Our target was a bacterial phospholipid/glycerol acyltransferase domain-containing protein.

Target sequence: MKDIKITDNHPVKKRKKLGPIGRFLLKLVNWNIVGNLPDKKRIIIASAPHSSTFDAIYAYFVCLAVDLKFYFLGSVSMFTRIVVPLPFKKNPDKLGIPHPFGAFQNKRLIEFGGIPVWRAKSTGVTQQVIEQLETKEKFILYLTVEGEMKTNQTIKSGFHYIGKALDATIVPTKIDYKNRRFELMDVLELTDSVEVDKEALMDRYHLVQGKNKTFFKPGSK

Starting nanobody, numbered sequentially along the chain: QLQLVESGGGLVQPGGSLRLSCEASGFPLYLMSLGWYRQAPGKQRELVAYITLISKTKYADSVKGRFTISRDNAKNTVYLQMNSLRPEDTAIYYCAKARTLGTRIEPLYWGKGTPVTVSS

Computed backbone of the complex, before any changes:
């Protein structure tokens, strides 16, 4: 694994003891990260394409191995509750059972970089993310940019609106399963058009745009 | 391109009222925090009122109880209702996209301003 160059503009972890463990785990699973982060204070890592639940595990190992603090999104249920499968529950913000240590769990997950979002609220997830990050001078936000997986994937608009609202730098990140790596790519310069920016992002991942602006199909060239 | 266009300024007598409007275009208002600033002749721009993207508000001490900031996301417009106007409120009023950093509010993008004069 190449060392990612960290600058004074990047948010660093307070606790770095797990770095050697993360590097060992990456070597064990034969997975890597390549490329460099820009020297910018506010970064959005726009990752695609996702085709396996194991890529979340590999991303976690990278987060352990690198001395940077990353932010990620999570449902509020995961922050305060013991999440269990409950039949007939329809509210995604109240999954599971409340417990007496919910405030402590919430505090610890936020310290790890979790951004709680209320998916049932009328205010959308994008507004909630902007509200929680606009007070931070430095951040690296990990976003998955893919939409529904039923036919062809589409690109969500969140990277554009969050990036413009927060004056954040977009780093497209390709998940390369053939070469078993995350590839940090050159900065994507945002425009005033969300559709132009989605197209530019699809081009970075070498994706085929269909009539529904679908995402990269596995195995497509 | 984000554009902020202020309107509603003018001449008013002491004790009168004005309502300023700031119409945003090129970016959704519900994703922005905005402030009203003012600049009197020979002085630096100062924050008057601030409203977050979730409608939380903050006011300068000199205008508390007299000015009210509000937003209408459907019209993409932020308002400043100014009541009980005083001669010291005379200034050019600016709408700005802004954000909170610690204890300060940092302006990021300015409108062109609308003049307000309070005099007999």
């Amino acid at each position: 694994m190449k060392d990612i160059k960290i600058t004074d503009n990047h948010p660093v972890k307070k606790r770095k003891k797990l770095g050697p463990i993360g590097r060992f785990l990456l070597k064990l699973v034969n997975w890597n990260i390549v490329g460099n982060l820009p020297d910018k204070k506010r970064i959005i890592i726009a990752s695609a394409p996702h085709s396996s639940t194991f890529d979340a595990i590999y991303a976690y190992f990278v987060c352990l191995a690198v001395d940077l603090k990353f932010y990620f999104l999570g449902s509020v249920s995961m922050f305060t509750r013991i999440v269990v499968p409950l039949p007939f529950k329809k509210n995604p913000d109240k999954l599971g059972i409340p417990h007496p240590f919910g405030a402590f769990q919430n505090k610890r997950l936020i310290e790890f970089g979790g951004i709680p979002v209320w998916r049932a609220k009328s205010t959308g997830v994008t507004q909630q993310v902007i509200e929680q990050l606009e007070t931070k001078e430095k951040f690296i936000l990990y976003l998955t940019v893919e939409g529904e997986m039923k036919t062809n994937q589409t690109i969500k608009s969140g990277f554009h609106y969050i990036g413009k609202a927060l004056d954040a730098t977009i780093v497209p990140t390709k998940i390369d399963y053939k070469n078993r790596r995350f590839e940090l790519m050159d900065v994507l310069e945002l425009t005033d058009s969300v559709e132009v920016d989605k197209e530019a992002l699809m081009d970075r991942y070498h994706l085929v745009q269909g009539k529904n602006k679908t995402f990269f199909k596995p195995g497509s060239k | 391109q984000l554009q902020l266009v202020e309107s509603g300024g003018g001449l008013v007598q002491p004790g009168g009222s004005l309502r300023l409007s700031c119409e945003a275009s090129g970016f959704p208002l519900y994703l922005m925090s905005l402030g009203w600033y003012r600049q009197a002749p020979g002085k630096q721009r100062e924050l008057v009122a601030y409203i977050t993207l979730i409608s939380k508000t903050k006011y300068a001490d000199s205008v508390k109880g007299r000015f009210t900031i509000s937003r209408d996301n459907a019209k993409n417009t932020v308002y400043l209702q100014m009541n009980s106007l005083r001669p010291e409120d005379t200034a050019i009023y600016y709408c700005a996209k802004a954000r909170t950093l610690g204890t300060r509010i940092e302006p990021l993008y300015w409108g062109k301003g609308t003049p307000v004069t309070v005099s007999s």

All the structures and effects that follow were predicted by computer, and none was tested at the bench.

## Position 30

We began in the binder's CDR1 with Y to L at position 30, a change that seemed to hurt predicted binding. Y30 made a backbone hydrogen bond to the target's Q127, and L30 made it too, so the contacts did not explain the loss. The starting design remained the parent, the sequence on which the next variant was built.

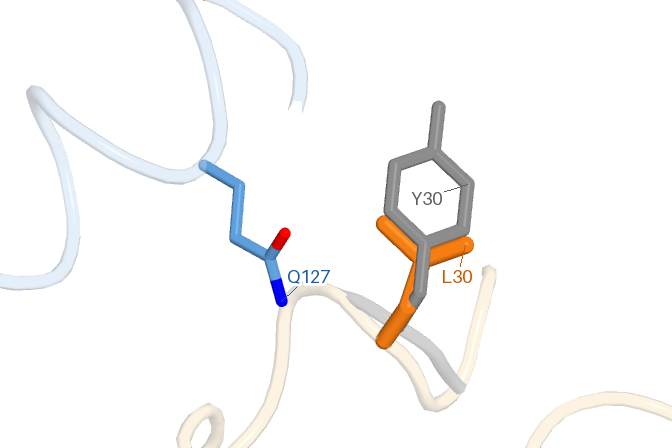
Y to L at position 30, with the old side chain in gray, the new one in orange and the target's Q127 in blue. Throughout, dashed lines are the polar contacts of just the one model drawn; only those that persist from model to model count as bonds in the text.

## Position 98

Predicted binding after A to N at position 98, in CDR3, was weaker. The alanine had only grazed the target's E134, and the asparagine found no lasting partner. Further along the loop, the binder's T100 and G102 picked up contacts with the target's T135, but the binder's K97 lost a hydrogen bond to the backbone of the target's K164. That may have been a poor trade, and A98 stayed.

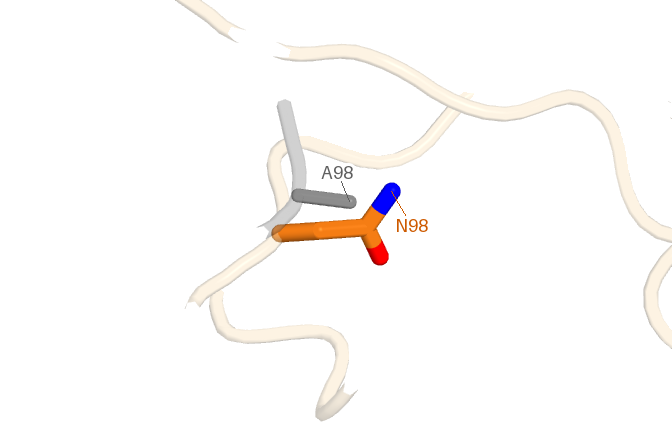
A to N at position 98, with no target residue near enough to be drawn.

## Positions 31 and 53

The binder was next modified through L to Q at position 31 and L to D at position 53, and its computed affinity fell sharply. In the parent, L31 of CDR1 nestled against the target's T126, Q127, I130 and Y161. L53 of CDR2 lay against Q127, I130 and E131, with a backbone hydrogen bond to Q127.

The variant could not be placed reliably on the target. Polar groups probably suited this helical patch poorly, and the aspartate may have been repelled by E131, but neither substitution could be blamed alone. Both leucines were kept.

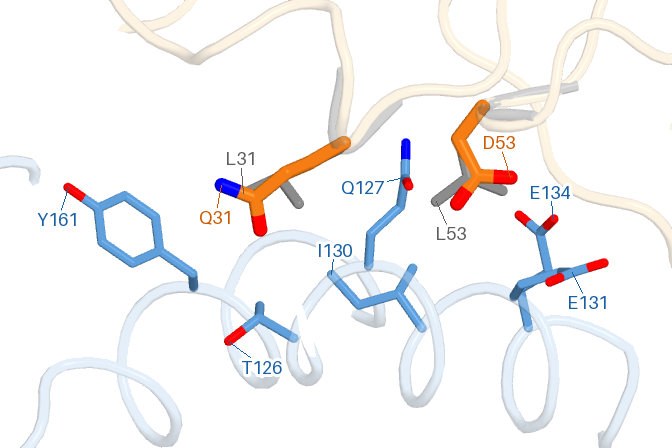
L to Q at position 31 and L to D at position 53, overlaid on the parent's pose beside the target's T126, Q127, I130, E131, E134 and Y161.

## Position 101

Swapping L to I at position 101 left the nanobody an about equally good binder in the predictions. The leucine, in CDR3, had rested on the target's E137, whereas the isoleucine just brushed T135. This target loop seemed to tolerate either shape, and the parent was unchanged.

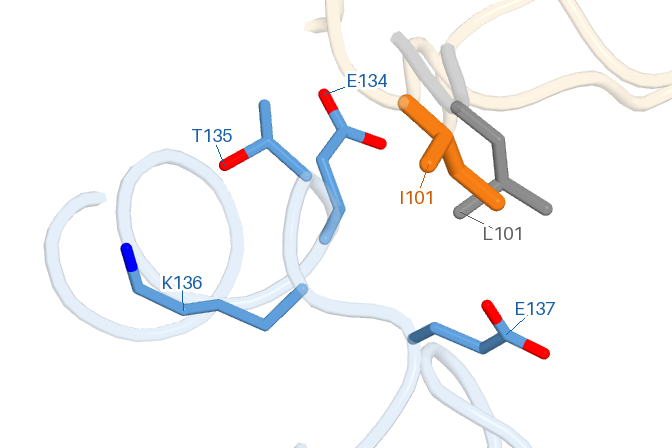
L to I at position 101, near the target's E134, T135, K136 and E137.

## Positions 31 and 33

With L to F at position 31 and S to P at position 33 in place, the target was predicted to be engaged far less well than by the parent. L31 had fitted among the target's T126, Q127, I130 and Y161, and S33 had hydrogen-bonded to its E134. No trustworthy arrangement emerged for the variant.

Phenylalanine may have been too bulky, while proline removed the hydroxyl and could have strained the backbone. Either or both might have been responsible, and neither was carried forward.

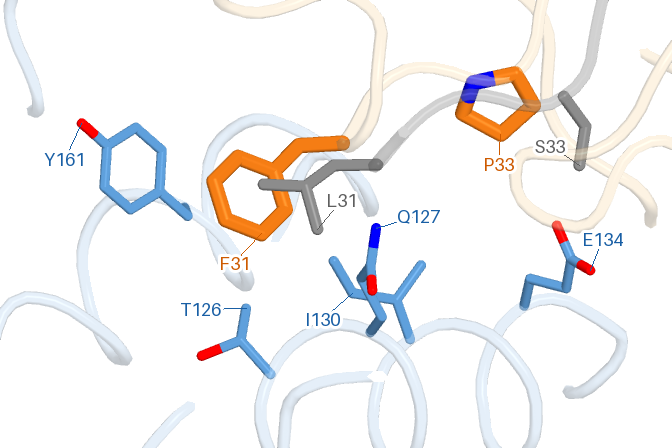
L to F at position 31 and S to P at position 33, with the target's T126, Q127, I130, E134 and Y161.

## Position 99

Judged against the parent, the variant with R to E at position 99 had a much looser modelled hold. The binder's R99 sat close to the target's R42, so you might have expected a negative charge to turn repulsion into attraction. Instead, the variant had no dependable binding position. The target's acidic E134 was also nearby, and perhaps the wider electrostatic setting mattered more than that one pair. R99 stayed.

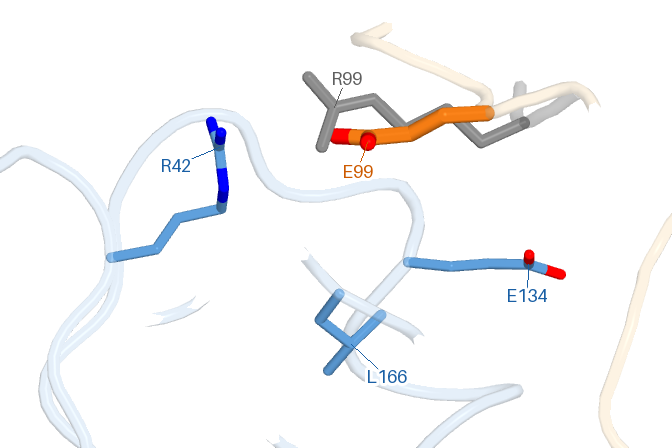
R to E at position 99, overlaid on the parent's pose beside the target's R42, E134 and L166.

## Positions 54 and 99

Changing I to Q at position 54 together with R to Q at position 99 appeared to harm computed binding. Locally, both looked attractive. Q54 kept the isoleucine's packing against the target's E131 and added a hydrogen bond, while Q99 replaced the like-charge encounter with a hydrogen bond to the target's R42.

Elsewhere, however, the binder's Y30 and L53 lost their backbone hydrogen bonds to the target's Q127. Those losses may have outweighed the gains, though each substitution's share was unclear. The pair was dropped.

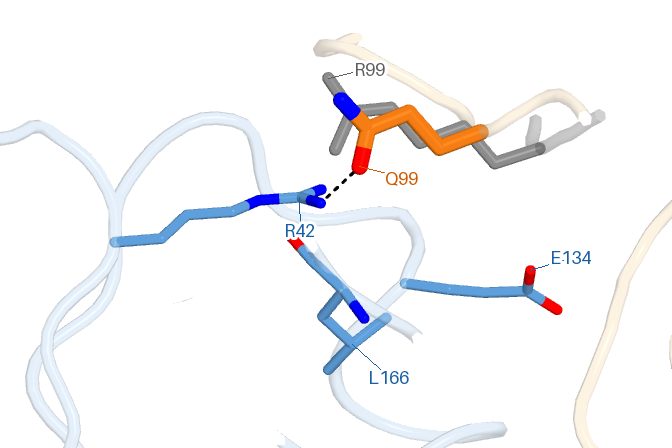
R to Q at position 99, with the target's R42, E134 and L166.

## Positions 100 and 101

After T to L at position 100 and L to I at position 101, predicted binding was stronger. L100, like the threonine before it, only skimmed the target's E134 and T135. I101 settled against the target's T135, whereas the leucine had leaned on E137.

Recall that I101 alone had made little difference. The gain therefore seemed to need the change at position 100, by itself or in combination, perhaps because the longer side chain helped seat its neighbor. This variant became the parent.

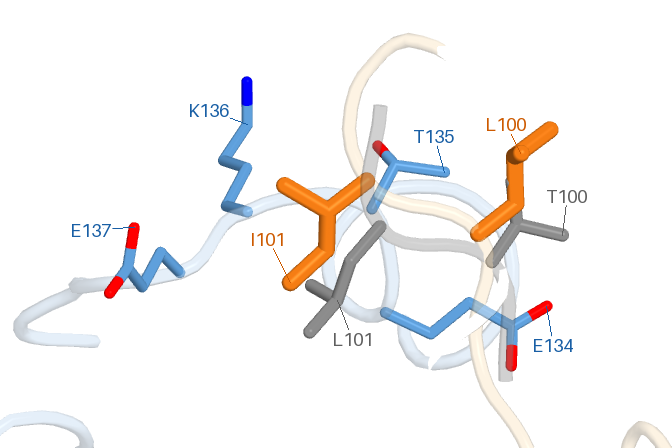
T to L at position 100 and L to I at position 101, beside the target's E134, T135, K136 and E137.

## Position 106

The new parent was modified through E to R at position 106, and its expected affinity held roughly steady. The glutamate had made no persistent contact, while the arginine formed a salt bridge with the target's E137. Such bridges often barely repay the cost of shedding water and fixing a flexible side chain, which may have been the case here. E106 was retained.

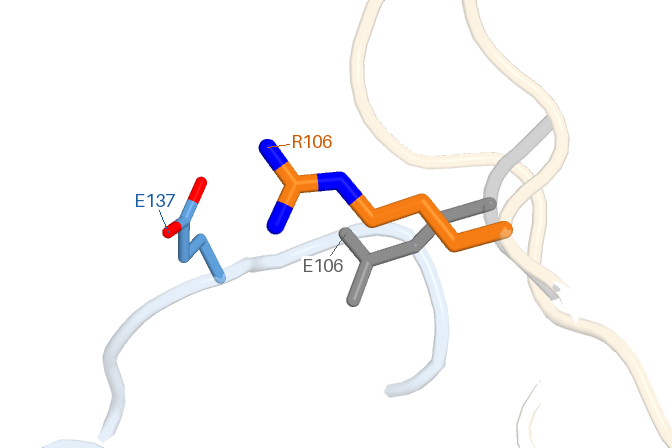
E to R at position 106, with the target's E137.

## Position 99 again

Exchanging R to Y at position 99 left the nanobody a weaker predicted binder. The tyrosine removed the like-charge pairing, lay against the target's R42, L166 and D167, and hydrogen-bonded to the backbone of L166 and D167. These contacts did not account for the decline.

Still, every variant that replaced R99 had lost its positive charge and fared worse, which suggested that the charge was useful near the target's E134 and D167. The arginine stayed again.

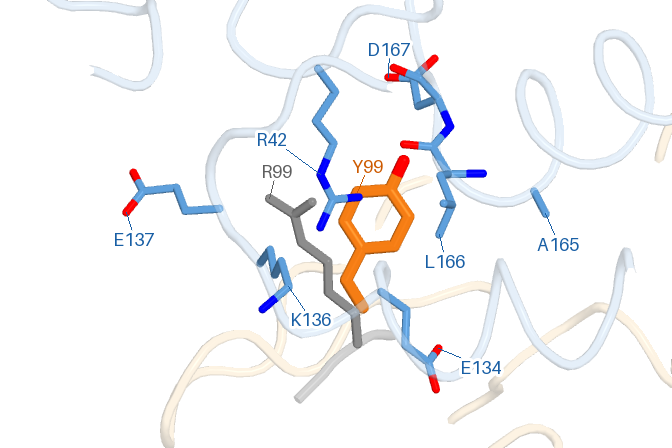
R to Y at position 99, among target residues including R42, E134, L166 and D167.

## Position 100 again

With L to R at position 100, the target was engaged in the model about as well as by the parent. Both side chains made only glancing contact with the target's E134 and T135, so this position did not appear to need a hydrophobic residue as such. The parent kept L100.

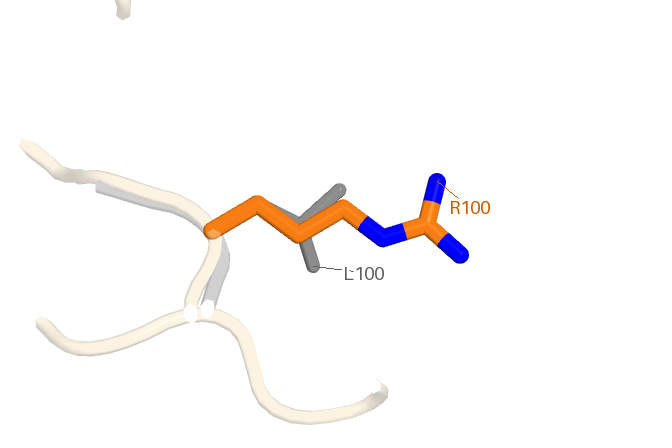
L to R at position 100, with no target residue close enough to appear.

## Position 97

Compared with the parent, the variant with K to E at position 97 had a far looser predicted grip. K97, in CDR3, had hydrogen-bonded to the backbone of the target's K164 and A165, and with glutamate there the complex could not be modelled convincingly. Lysine can donate hydrogen bonds to backbone carbonyls, whereas a charged glutamate cannot and would probably be repelled by them. K97 was kept.

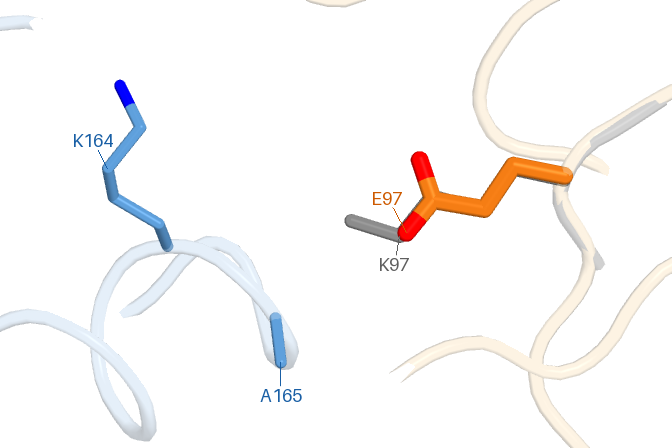
K to E at position 97, overlaid on the parent's pose beside the target's K164 and A165.

## Position 27

The F to E change at position 27 seemed to hurt predicted binding badly. This CDR1 ring had rested against the target's Y161, K164 and A165, and the variant's placement was left uncertain. An aromatic ring, a lysine's hydrocarbon stem and a methyl group offer a largely nonpolar surface, which likely suited phenylalanine much better than a carboxylate. F27 remained.

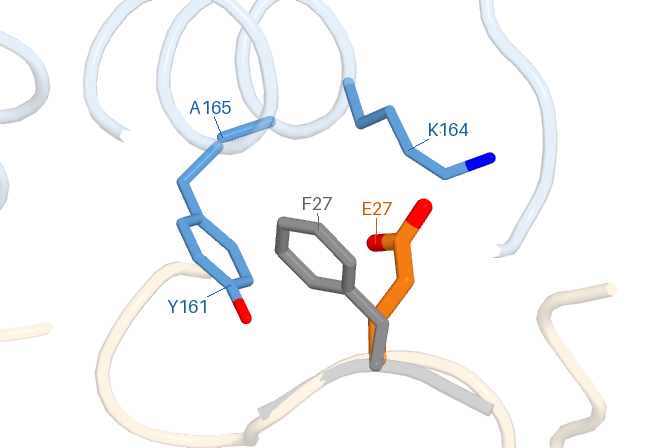
F to E at position 27, overlaid on the parent's pose beside the target's Y161, K164 and A165.

## Position 108

Computed binding after L to S at position 108 was stronger. The leucine, in CDR3, had no stable contact with the target, and the serine only just reached its D167. The more telling change was at the binder's K97, which gained packing against the target's A165 and a salt bridge with D167. The smaller, polar residue may have let that lysine settle more closely. The substitution was carried forward.

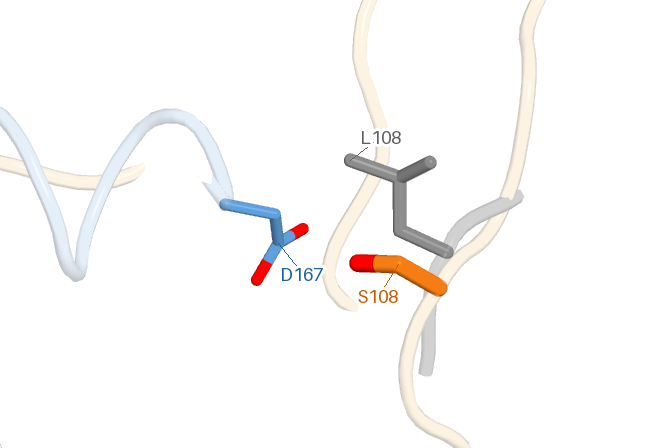
L to S at position 108, with the target's D167.

## What the target favored

The best design combined T to L at position 100, L to I at position 101 and L to S at position 108. It was predicted to bind far better than the starting nanobody, with moderate confidence in the modelled interface.

Final sequence: QLQLVESGGGLVQPGGSLRLSCEASGFPLYLMSLGWYRQAPGKQRELVAYITLISKTKYADSVKGRFTISRDNAKNTVYLQMNSLRPEDTAIYYCAKARLIGTRIEPSYWGKGTPVTVSS

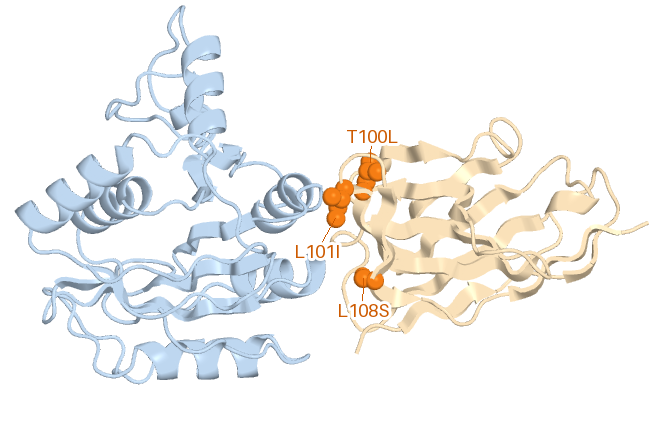
The whole final complex, with the target in pale blue, the binder in pale orange and the side chains that differ from the start as orange spheres.

So what did this target want? On its helices, the predictions favored hydrophobic binder residues: an aromatic F27 against Y161, K164 and A165, and leucines at 31 and 53 around Q127 and I130. Beside them, the best design kept backbone hydrogen bonds from Y30 and L53 to the target's Q127, and a hydrogen bond from S33 to its E134.

In CDR3, the predictions favored positive charge at 97 and 99, both of which ended in salt bridges with the target's D167. They also favored alanine over asparagine at 98, a small polar serine at 108, and leucine or arginine at 100 alongside I101.

They argued against acidic residues at 27, 97 or 99, against making 31 and 53 polar together, and against pairing a bulkier 31 with proline at 33. Nor was an added hydrogen bond or salt bridge enough by itself: the predicted gains came from adjusting CDR3 while the main contacts stayed intact.